Researcher: The target is a carrier domain-containing protein from Streptomyces.

Target sequence: MNTPEPAPSDTELRSWLRARVAHYAQLDAAAIDTTATLTTYGLDSVYALILCGDIEDHLGLALEPTVAWDHPTIDALAGHLEETLAQTSPSGESR

Starting binder: PSLPDVIAAHLARSEEELREEVKKNPGISEVRQNRLINGSIREFLEENRSYFPHSDSAEGMRLLLATREDIQETLRIIMKELLQ

Modelled complex:
Amino acid sequence: MNTPEPAPSDTELRSWLRARVAHYAQLDAAAIDTTATLTTYGLDSVYALILCGDIEDHLGLALEPTVAWDHPTIDALAGHLEETLAQTSPSGESR
Amino acid sequence: PSLPDVIAAHLARSEEELREEVKKNPGISEVRQNRLINGSIREFLEENRSYFPHSDSAEGMRLLLATREDIQETLRIIMKELLQ
């Protein structure tokens, strides 16, 4: 029996998102508050769209391009992504 | 140059890049195809962000999303043609 590839943990997903936001904002990841909106860090709609593509590539998902507007904090976005992963990655079918 | 001009130039360059990638890997997976297309879109947006100075307004957002969708759909069509 093949072990399915594990979904990213809550901590790993939030850490990854913090690192991406920090990268675009040119800040240290430690400066990124997961409860603050992305616009707090000066990220505009162009960067929100680029971030959507980064998330799709990282997780292997198809996402609505507006996802970062609809879920505008790292906490909200991570929660949405976890829910999406649970719906699209049933146990025993990853591969 | 106008926005349509830079889109057309970008699509021409991206087609050549996709052609080379398919040539290297004729069995390229759908996941990897999507990553190539997303990479092209990211490159376009980073290189041409001055064309979207009001991206947070309703009209600016509409233009940005329409542009992204146009590039994505065109590259998907190109990819399908390359894989036939």
């Amino acid at each position: 029996m093949n072990t399915p590839e594990p979904a990213p943990s809550d901590t790993e997903l939030r850490s990854w998102l913090r690192a991406r936001v920090a990268h675009y904002a040119q800040l240290d990841a430690a400066a990124i508050d997961t409860t603050a909106t992305l616009t707090t860090y000066g990220l505009d709609s162009v960067y929100a769209l680029i971030l959507c593509g980064d998330i799709e590539d990282h997780l292997g998902l198809a996402l609505e391009p507006t996802v970062a507007w609809d879920h505008p904090t790292i906490d909200a976005l991570a929660g949405h992504l976890e829910e999406t992963l649970a719906q699209t990655s049933p146990s025993g079918e990853s591969r | 140059p106008s926005l349509p001009d830079v889109i057309a130039a970008h699509l021409a360059r991206s087609e050549e890049e996709l052609r080379e990638e398919v040539k290297k890997n004729p069995g390229i997976s759908e996941v990897r195809q999507n990553r190539l297309i997303n990479g092209s879109i990211r490159e376009f947006l980073e290189e041409n962000r001055s064309y979207f100075p009001h991206s947070d307004s309703a009209e600016g957002m509409r233009l940005l999303l329409a542009t992204r969708e146009d590039i994505q759909e065109t590259l998907r069509i190109i990819m399908k043609e390359l894989l036939q």

Modeller: All structures and outcomes here are computed rather than measured, so real binding may differ.

Researcher: Rank the binder with Asn25Asp, Arg42Lys and Ser55Ala against the starting design. Which binds more strongly?

Modeller: The variant is predicted to be stronger, so all three edits carry forward. Lys42, in helix 2, keeps arginine's packing on target Ile50 and salt bridge to Asp54. It adds packing and a hydrogen bond with target Tyr24, despite the like-charged Arg20 nearby. Loop position 55 still bonds to target Ser45 through its backbone, and 25 makes no steady contact. Lysine plausibly helps, though it isn't tested alone.

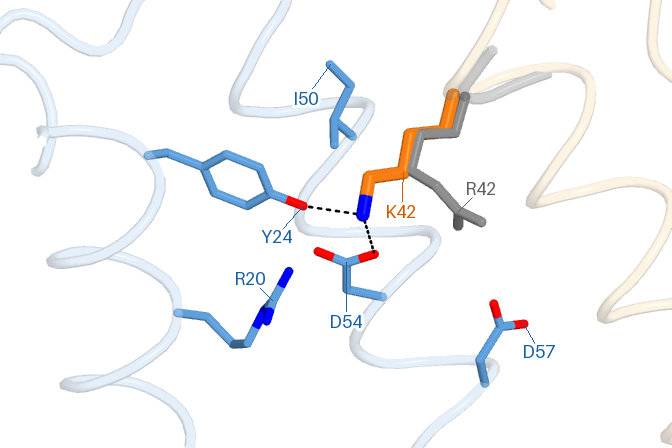
Arg42Lys, with the old side chain gray, the new one orange, and target Arg20, Tyr24, Ile50, Asp54 and Asp57 blue. The close-ups each come from a single predicted structure, whose polar contacts are dashed; the text follows the consensus of the predictions, so the two can differ.

Researcher: Would Glu46Ile and Asp56Ser hurt how this binder sticks?

Modeller: Yes, they're predicted to hurt. Glu46 only grazes target Tyr24 and Ile50, whereas isoleucine packs against Ile50. Loop position 56 brushes target Ser45 either way. These contacts don't explain the loss.

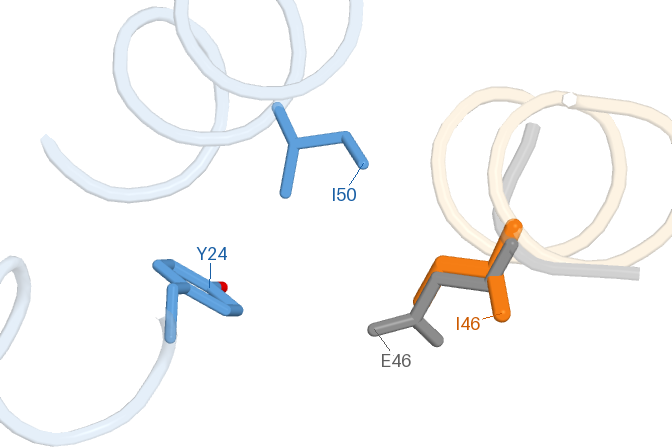
Glu46Ile beside target Tyr24 and Ile50.

Researcher: Is the Lys42Arg, Glu46Val and Arg68Phe variant stronger or weaker than the best design so far?

Modeller: Much weaker, in the prediction. Arg42 trades target Tyr24 for Gly53 and Asp57, while binder Asn38 loses its hold on Asp57. Val46 packs on target Ile50, but binder Leu45 no longer does. Phe68, in helix 3, keeps arginine's contacts with target Leu49 and Pro65. The new contacts may come at the expense of more useful ones.

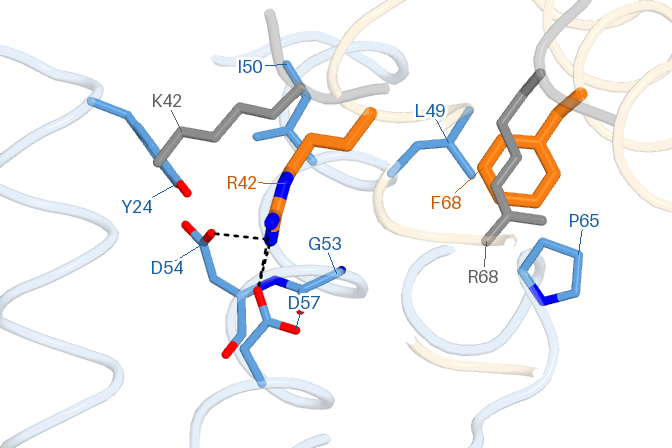
Lys42Arg and Arg68Phe with target Tyr24, Leu49, Ile50, Gly53, Asp54, Asp57 and Pro65.

Researcher: With Glu46Leu, His54Asn and Glu73Thr, does it bind more tightly?

Modeller: Yes, tighter binding is predicted, and this becomes the best design so far. Leu46 puts a hydrophobic side chain against target Ile50. Positions 54 and 73 make no steady contact, while binder Asp56 and Leu65 gain packing on target Asp44 and Thr66, respectively. Isoleucine and valine also reach Ile50 in losing variants, so leucine's shape or greater helix preference may matter, or the accompanying edits may.

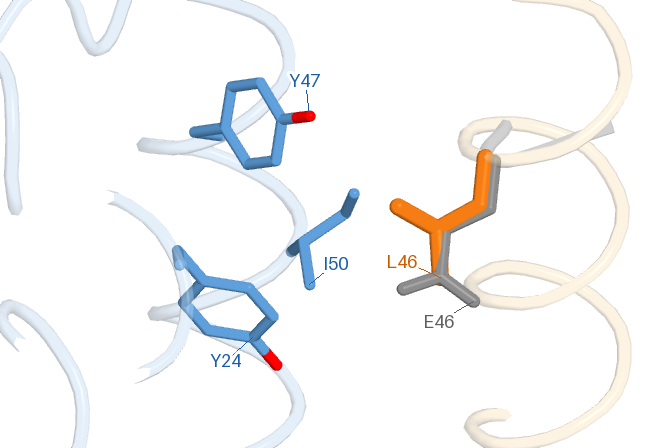
Glu46Leu near target Tyr24, Tyr47 and Ile50.

Researcher: How does Arg35Glu with Leu46Ala and Arg68Tyr rank against that design?

Modeller: That design is predicted to bind far more strongly. Glu35, in helix 2, loses arginine's hydrogen bond to the backbone of target Asp57 and sets one acid beside another. Ala46 scarcely reaches target Ile50. Tyr68 preserves the packing on target Leu49 and Pro65, making the other two edits likelier causes.

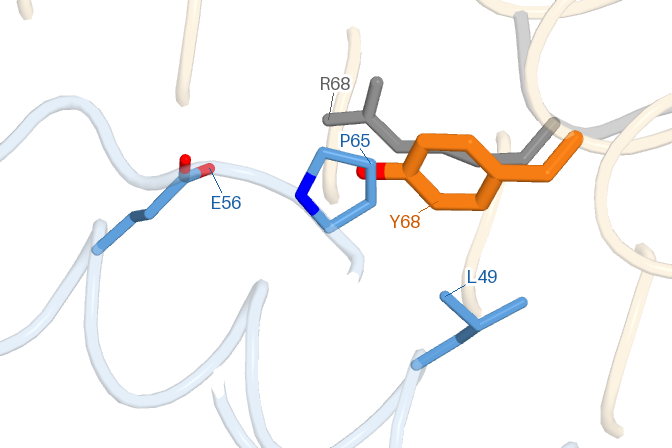
Arg68Tyr with target Leu49, Glu56 and Pro65.

Researcher: Would Lys42Arg, Leu46Arg and Ala55Ile hurt binding?

Modeller: Yes, they're predicted to hurt badly, and no reliable bound arrangement emerges. Lysine's link to target Tyr24 is at stake, a charge replaces the leucine on target Ile50, and isoleucine could crowd the loop at target Ser45. Without a dependable structure, these remain guesses.

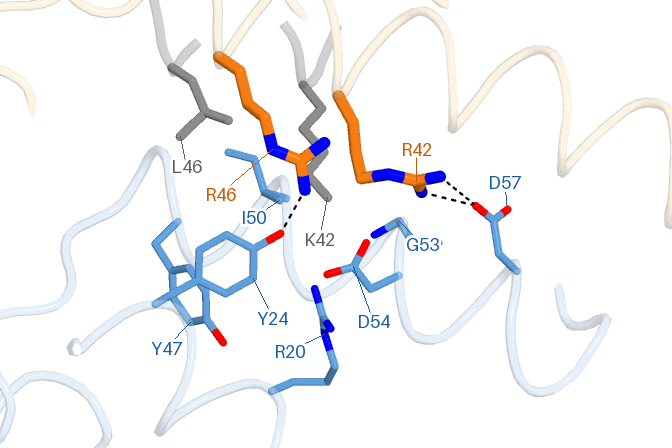
Lys42Arg and Leu46Arg among target Arg20, Tyr24, Tyr47, Ile50, Gly53, Asp54 and Asp57.

Researcher: Is Lys42Glu with Leu45Ala and Leu64Phe stronger or weaker?

Modeller: Far weaker by prediction, with the binder's placement uncertain. Glutamate could repel target Asp54, lysine's salt-bridge partner. Alanine shortens the helix 2 leucine covering target Leu49 and Ile50. Phenylalanine enlarges the helix 3 leucine resting on target Ser45, Val46 and Leu49. Any could contribute.

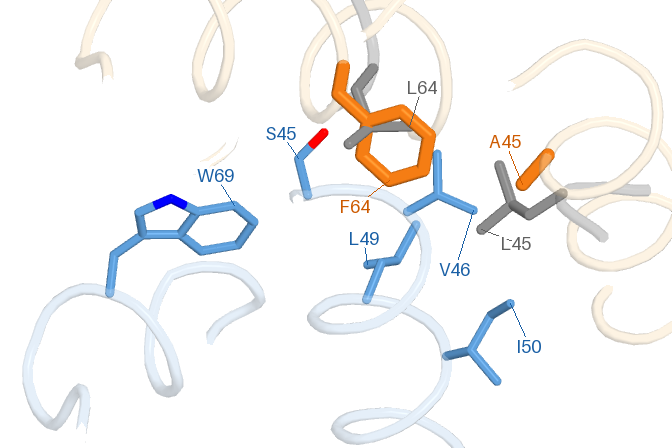
Leu64Phe and Leu45Ala with target Ser45, Val46, Leu49, Ile50 and Trp69.

Researcher: Do Arg35Pro, Ala55Ile and Arg68Glu tighten binding?

Modeller: No, predicted binding is much weaker, with no trustworthy complex. Proline tends to disrupt helices and cannot replace arginine's bond to target Asp57. Isoleucine again adds bulk near target Ser45, and glutamate offers less reach for packing on target Leu49 and Pro65.

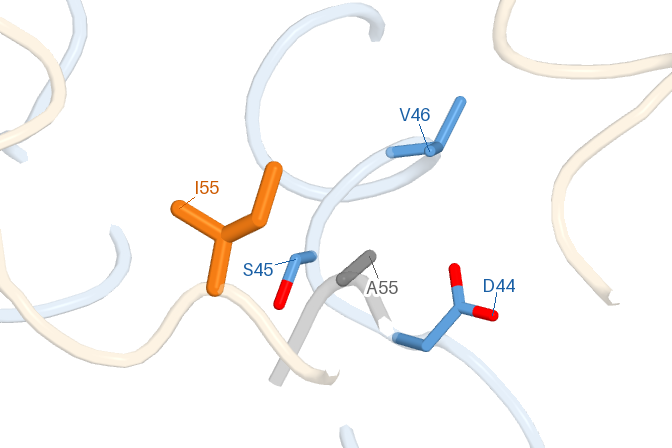
Ala55Ile beside target Asp44, Ser45 and Val46.

Researcher: Rank Leu46Phe and Leu64Met against the best design so far.

Modeller: The variant appears far weaker in the prediction. Phe46 packs on target Tyr47 instead of Ile50. Met64 keeps leucine's partners and adds target Trp69, but the binder's Ala55 and Asp56 lose their contacts with target Ser45 and Asp44. The longer side chains may displace that loop.

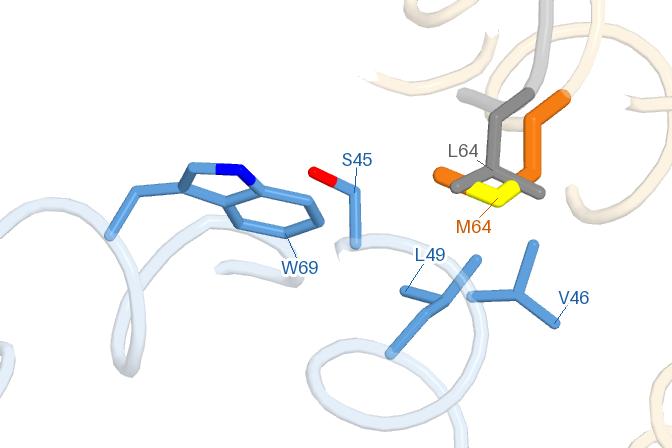
Leu64Met with target Ser45, Val46, Leu49 and Trp69.

Researcher: Would Leu45Tyr, Leu46Ala and Phe52Tyr hurt?

Modeller: Yes, a large loss is predicted. Tyr45 adds target Val46 to leucine's Leu49 and Ile50 contacts, but Ala46 loses Ile50. Loop position 52 only skims target Val46 with either ring. Binder Asn38 and Lys42 lose packing on target Asp57 and Tyr24, suggesting that helix 2 sits less snugly.

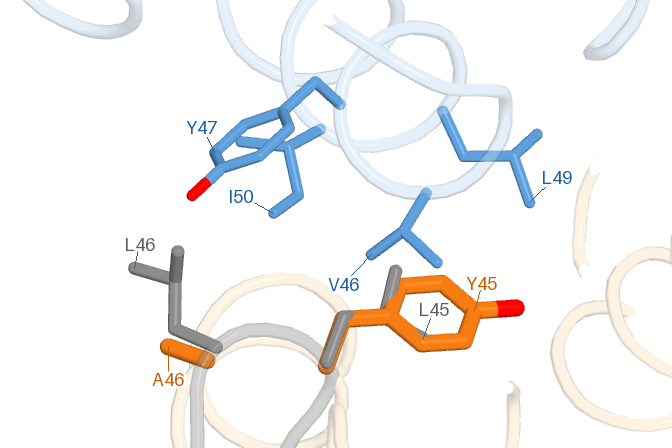
Leu45Tyr and Leu46Ala with target Val46, Tyr47, Leu49 and Ile50.

Researcher: Is the Arg35Gln, Leu64Tyr and Arg68Lys variant stronger or weaker?

Modeller: Much weaker, as modelled, and its position on the target is unresolved. Tyrosine may be too bulky for leucine's place against target Ser45, Val46 and Leu49. Glutamine and lysine also shorten the side chains reaching target Asp57 and Pro65, so the cause is unclear.

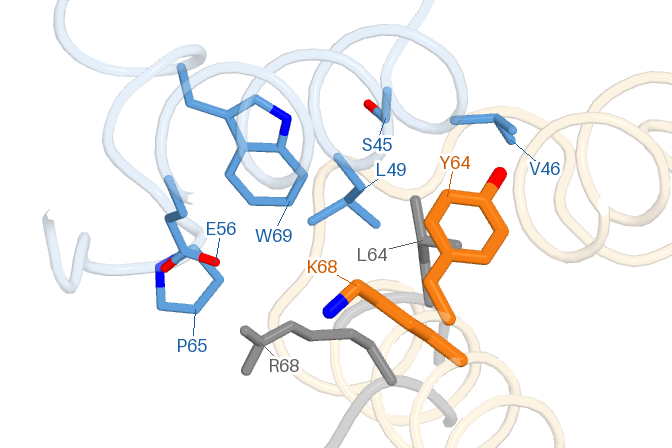
Leu64Tyr and Arg68Lys with target Ser45, Val46, Leu49, Glu56, Pro65 and Trp69.

Researcher: Does it bind more tightly with Asn38Gln, Leu46Trp and Ala55Ile?

Modeller: No, far weaker binding is expected, again without a credible complex. Asn38, in helix 2, hydrogen-bonds to target Glu56 and Asp57, and glutamine could overshoot them. Tryptophan is much larger than the leucine on target Ile50. Every Ala55Ile variant so far fares this way, though always with other edits.

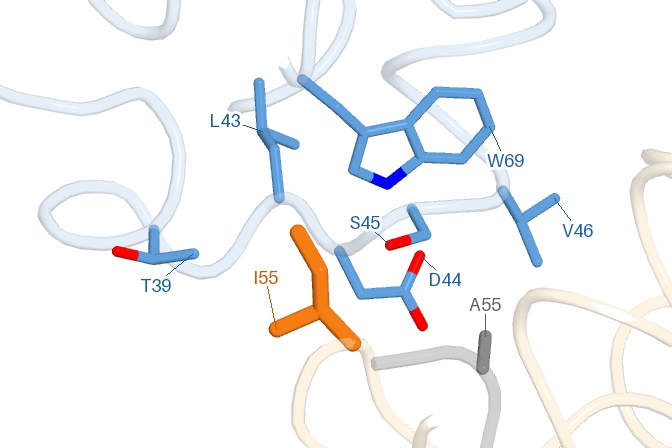
Ala55Ile overlaid on the earlier design, with target Thr39, Leu43, Asp44, Ser45, Val46 and Trp69.

Researcher: Which ranks higher, Leu65Tyr with Arg68Tyr or the best design so far?

Modeller: Neither; they look equivalent in the prediction, and the edits aren't kept. Tyr65 retains target Pro65 and Thr66, exchanging Trp69 for Leu49. Tyr68 covers target Leu49 and Pro65 as arginine does. This stretch of helix 3 seems to tolerate rings, and position 68 apparently needn't be charged.

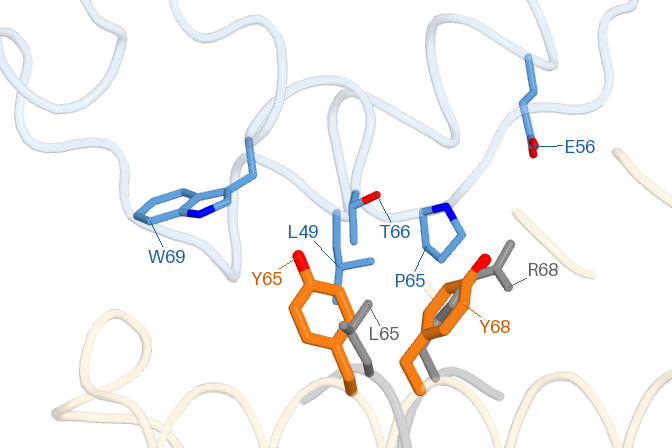
Leu65Tyr and Arg68Tyr with target Leu49, Glu56, Pro65, Thr66 and Trp69.

Researcher: Would Leu45Gln, Arg49Leu and Phe52Val hurt binding?

Modeller: Yes, severely, by prediction, leaving no dependable placement. Arg49, in helix 2, forms a salt bridge with target Asp44 and packs on Val46 and Tyr47; leucine cannot supply that charge. Glutamine brings a polar group to hydrophobic target Leu49 and Ile50. Phe52 has little target contact, though it might support its own loop.

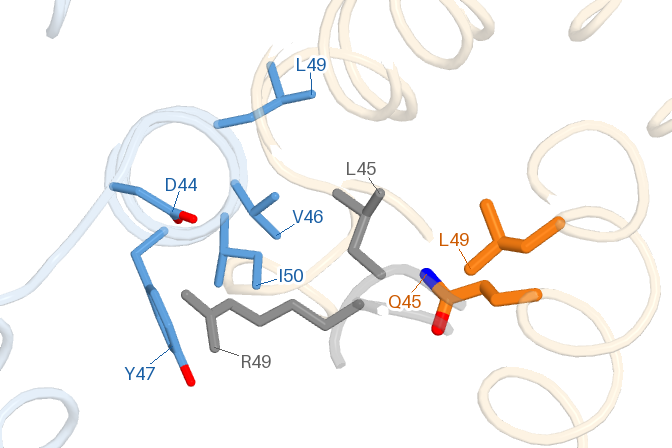
Arg49Leu and Leu45Gln overlaid on the earlier design, with target Asp44, Val46, Tyr47, Leu49 and Ile50.

Researcher: Is Leu45Trp with Arg49His and Asp56Gln stronger or weaker?

Modeller: It's predicted to be far weaker, and the bound arrangement is doubtful. Tryptophan may crowd target Leu49 and Ile50. Histidine, shorter and mostly neutral, is a poor substitute for arginine opposite target Asp44. Binder Asp56 hydrogen-bonds to the backbone and side chain of target Ser45, which glutamine may not reproduce.

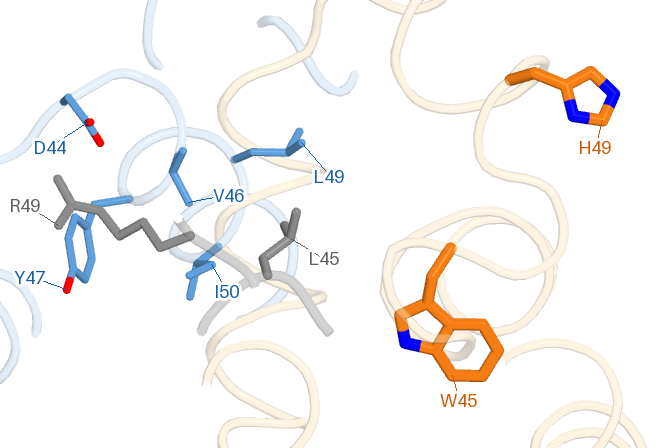
Arg49His and Leu45Trp overlaid on the earlier design, with target Asp44, Val46, Tyr47, Leu49 and Ile50.

Researcher: Do Asp70Ile and Ile77Lys make it bind more tightly?

Modeller: Yes, predicted binding improves, and both edits carry forward. Neither helix 3 position touches the target steadily before or after, so contacts don't explain the gain. An effect on the binder's own fold is possible.

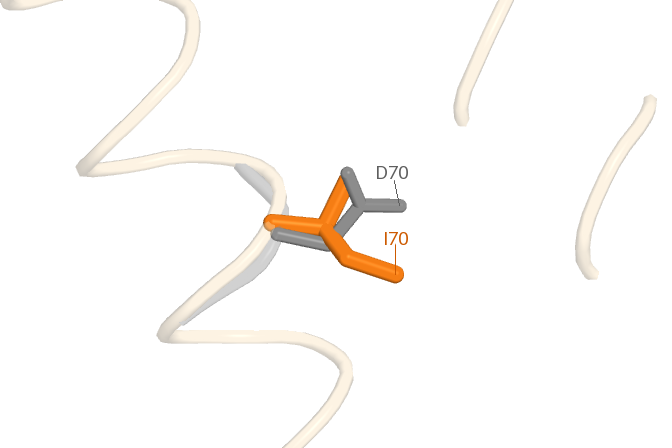
Asp70Ile, with no target residue close enough to draw.

Researcher: Rank Asn34Asp, Arg35Ala and Met61Leu against that design.

Modeller: The variant is predicted to be weaker. Asn34 only brushes target Asp57, whereas Asp34 forms a salt bridge with the target's terminal Arg95. Ala35 loses the hydrogen bond to the backbone of target Asp57. Leu61, in helix 3, packs on target Trp69 like methionine, but binder Leu65 loses target Pro65, Thr66 and Trp69. The losses seem to outweigh the new bridge.

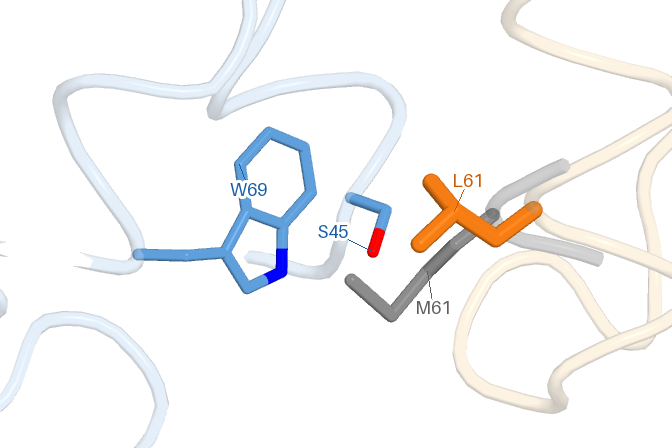
Met61Leu beside target Ser45 and Trp69.

Researcher: Would Asn34His, Asn38Tyr and Met61Phe hurt?

Modeller: Yes, they're predicted to hurt a great deal. His34 makes no steady contact. Tyr38 abandons target Glu56 and Asp57 for Ile50, Gly53 and Asp54. Phe61 reaches beyond target Trp69 to Ser45, Pro65 and Thr66, while binder Leu64 loses Ser45 and binder Leu65 swaps Thr66 and Trp69 for Leu49. The rings may be displacing better-fitting contacts.

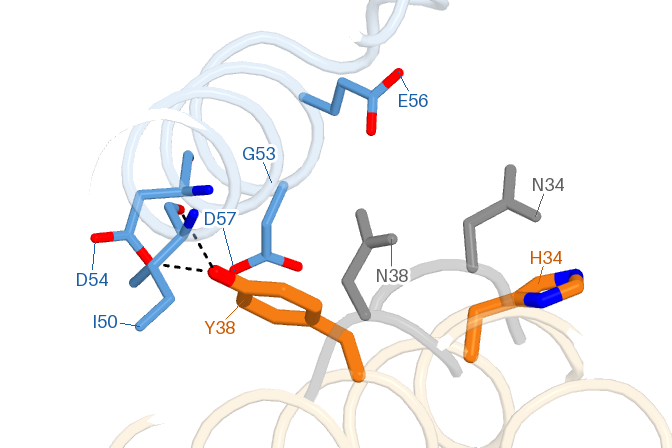
Asn38Tyr and Asn34His with target Ile50, Gly53, Asp54, Glu56 and Asp57.

Researcher: Which design is best overall?

Modeller: The one combining Asn25Asp, Arg42Lys, Glu46Leu, His54Asn, Ser55Ala, Asp70Ile, Glu73Thr and Ile77Lys. It is predicted to bind far better than the start, with a confidently modelled interface.

Final binder: PSLPDVIAAHLARSEEELREEVKKDPGISEVRQNRLINGSIKEFLLENRSYFPNADSAEGMRLLLATREIIQTTLRKIMKELLQ

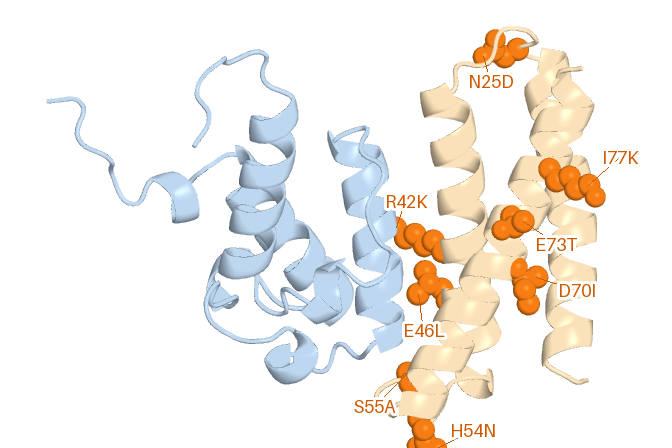
The final complex, with the target pale blue, the binder pale orange and side chains that differ from the start as orange spheres.

Researcher: What does this target want from a binder?

Modeller: The predictions favor a hydrophobic center with polar anchors around it. Binder leucines at 45, 46 and 64 cover target Val46, Tyr47, Leu49 and Ile50. Binder Met61, Leu65 and Arg68 extend the packing to target Pro65, Thr66 and Trp69, and tyrosines at 65 and 68 are tolerated together.

For the target's acidic residues, the predictions favor binder Arg35 and Asn38 at Glu56 and Asp57, Lys42 between Asp54 and Tyr24, and Arg49 at Asp44. A small residue at binder position 55, alongside Asp56, suits target Ser45.

They disfavor acids at binder positions 35 and 42, losing the charge at 49, shrinking or enlarging the central leucines, and bulk at 38, 55 or 61. Since every step combines edits, these preferences are inferences, but extra contacts repeatedly bring no predicted gain when neighboring ones are lost.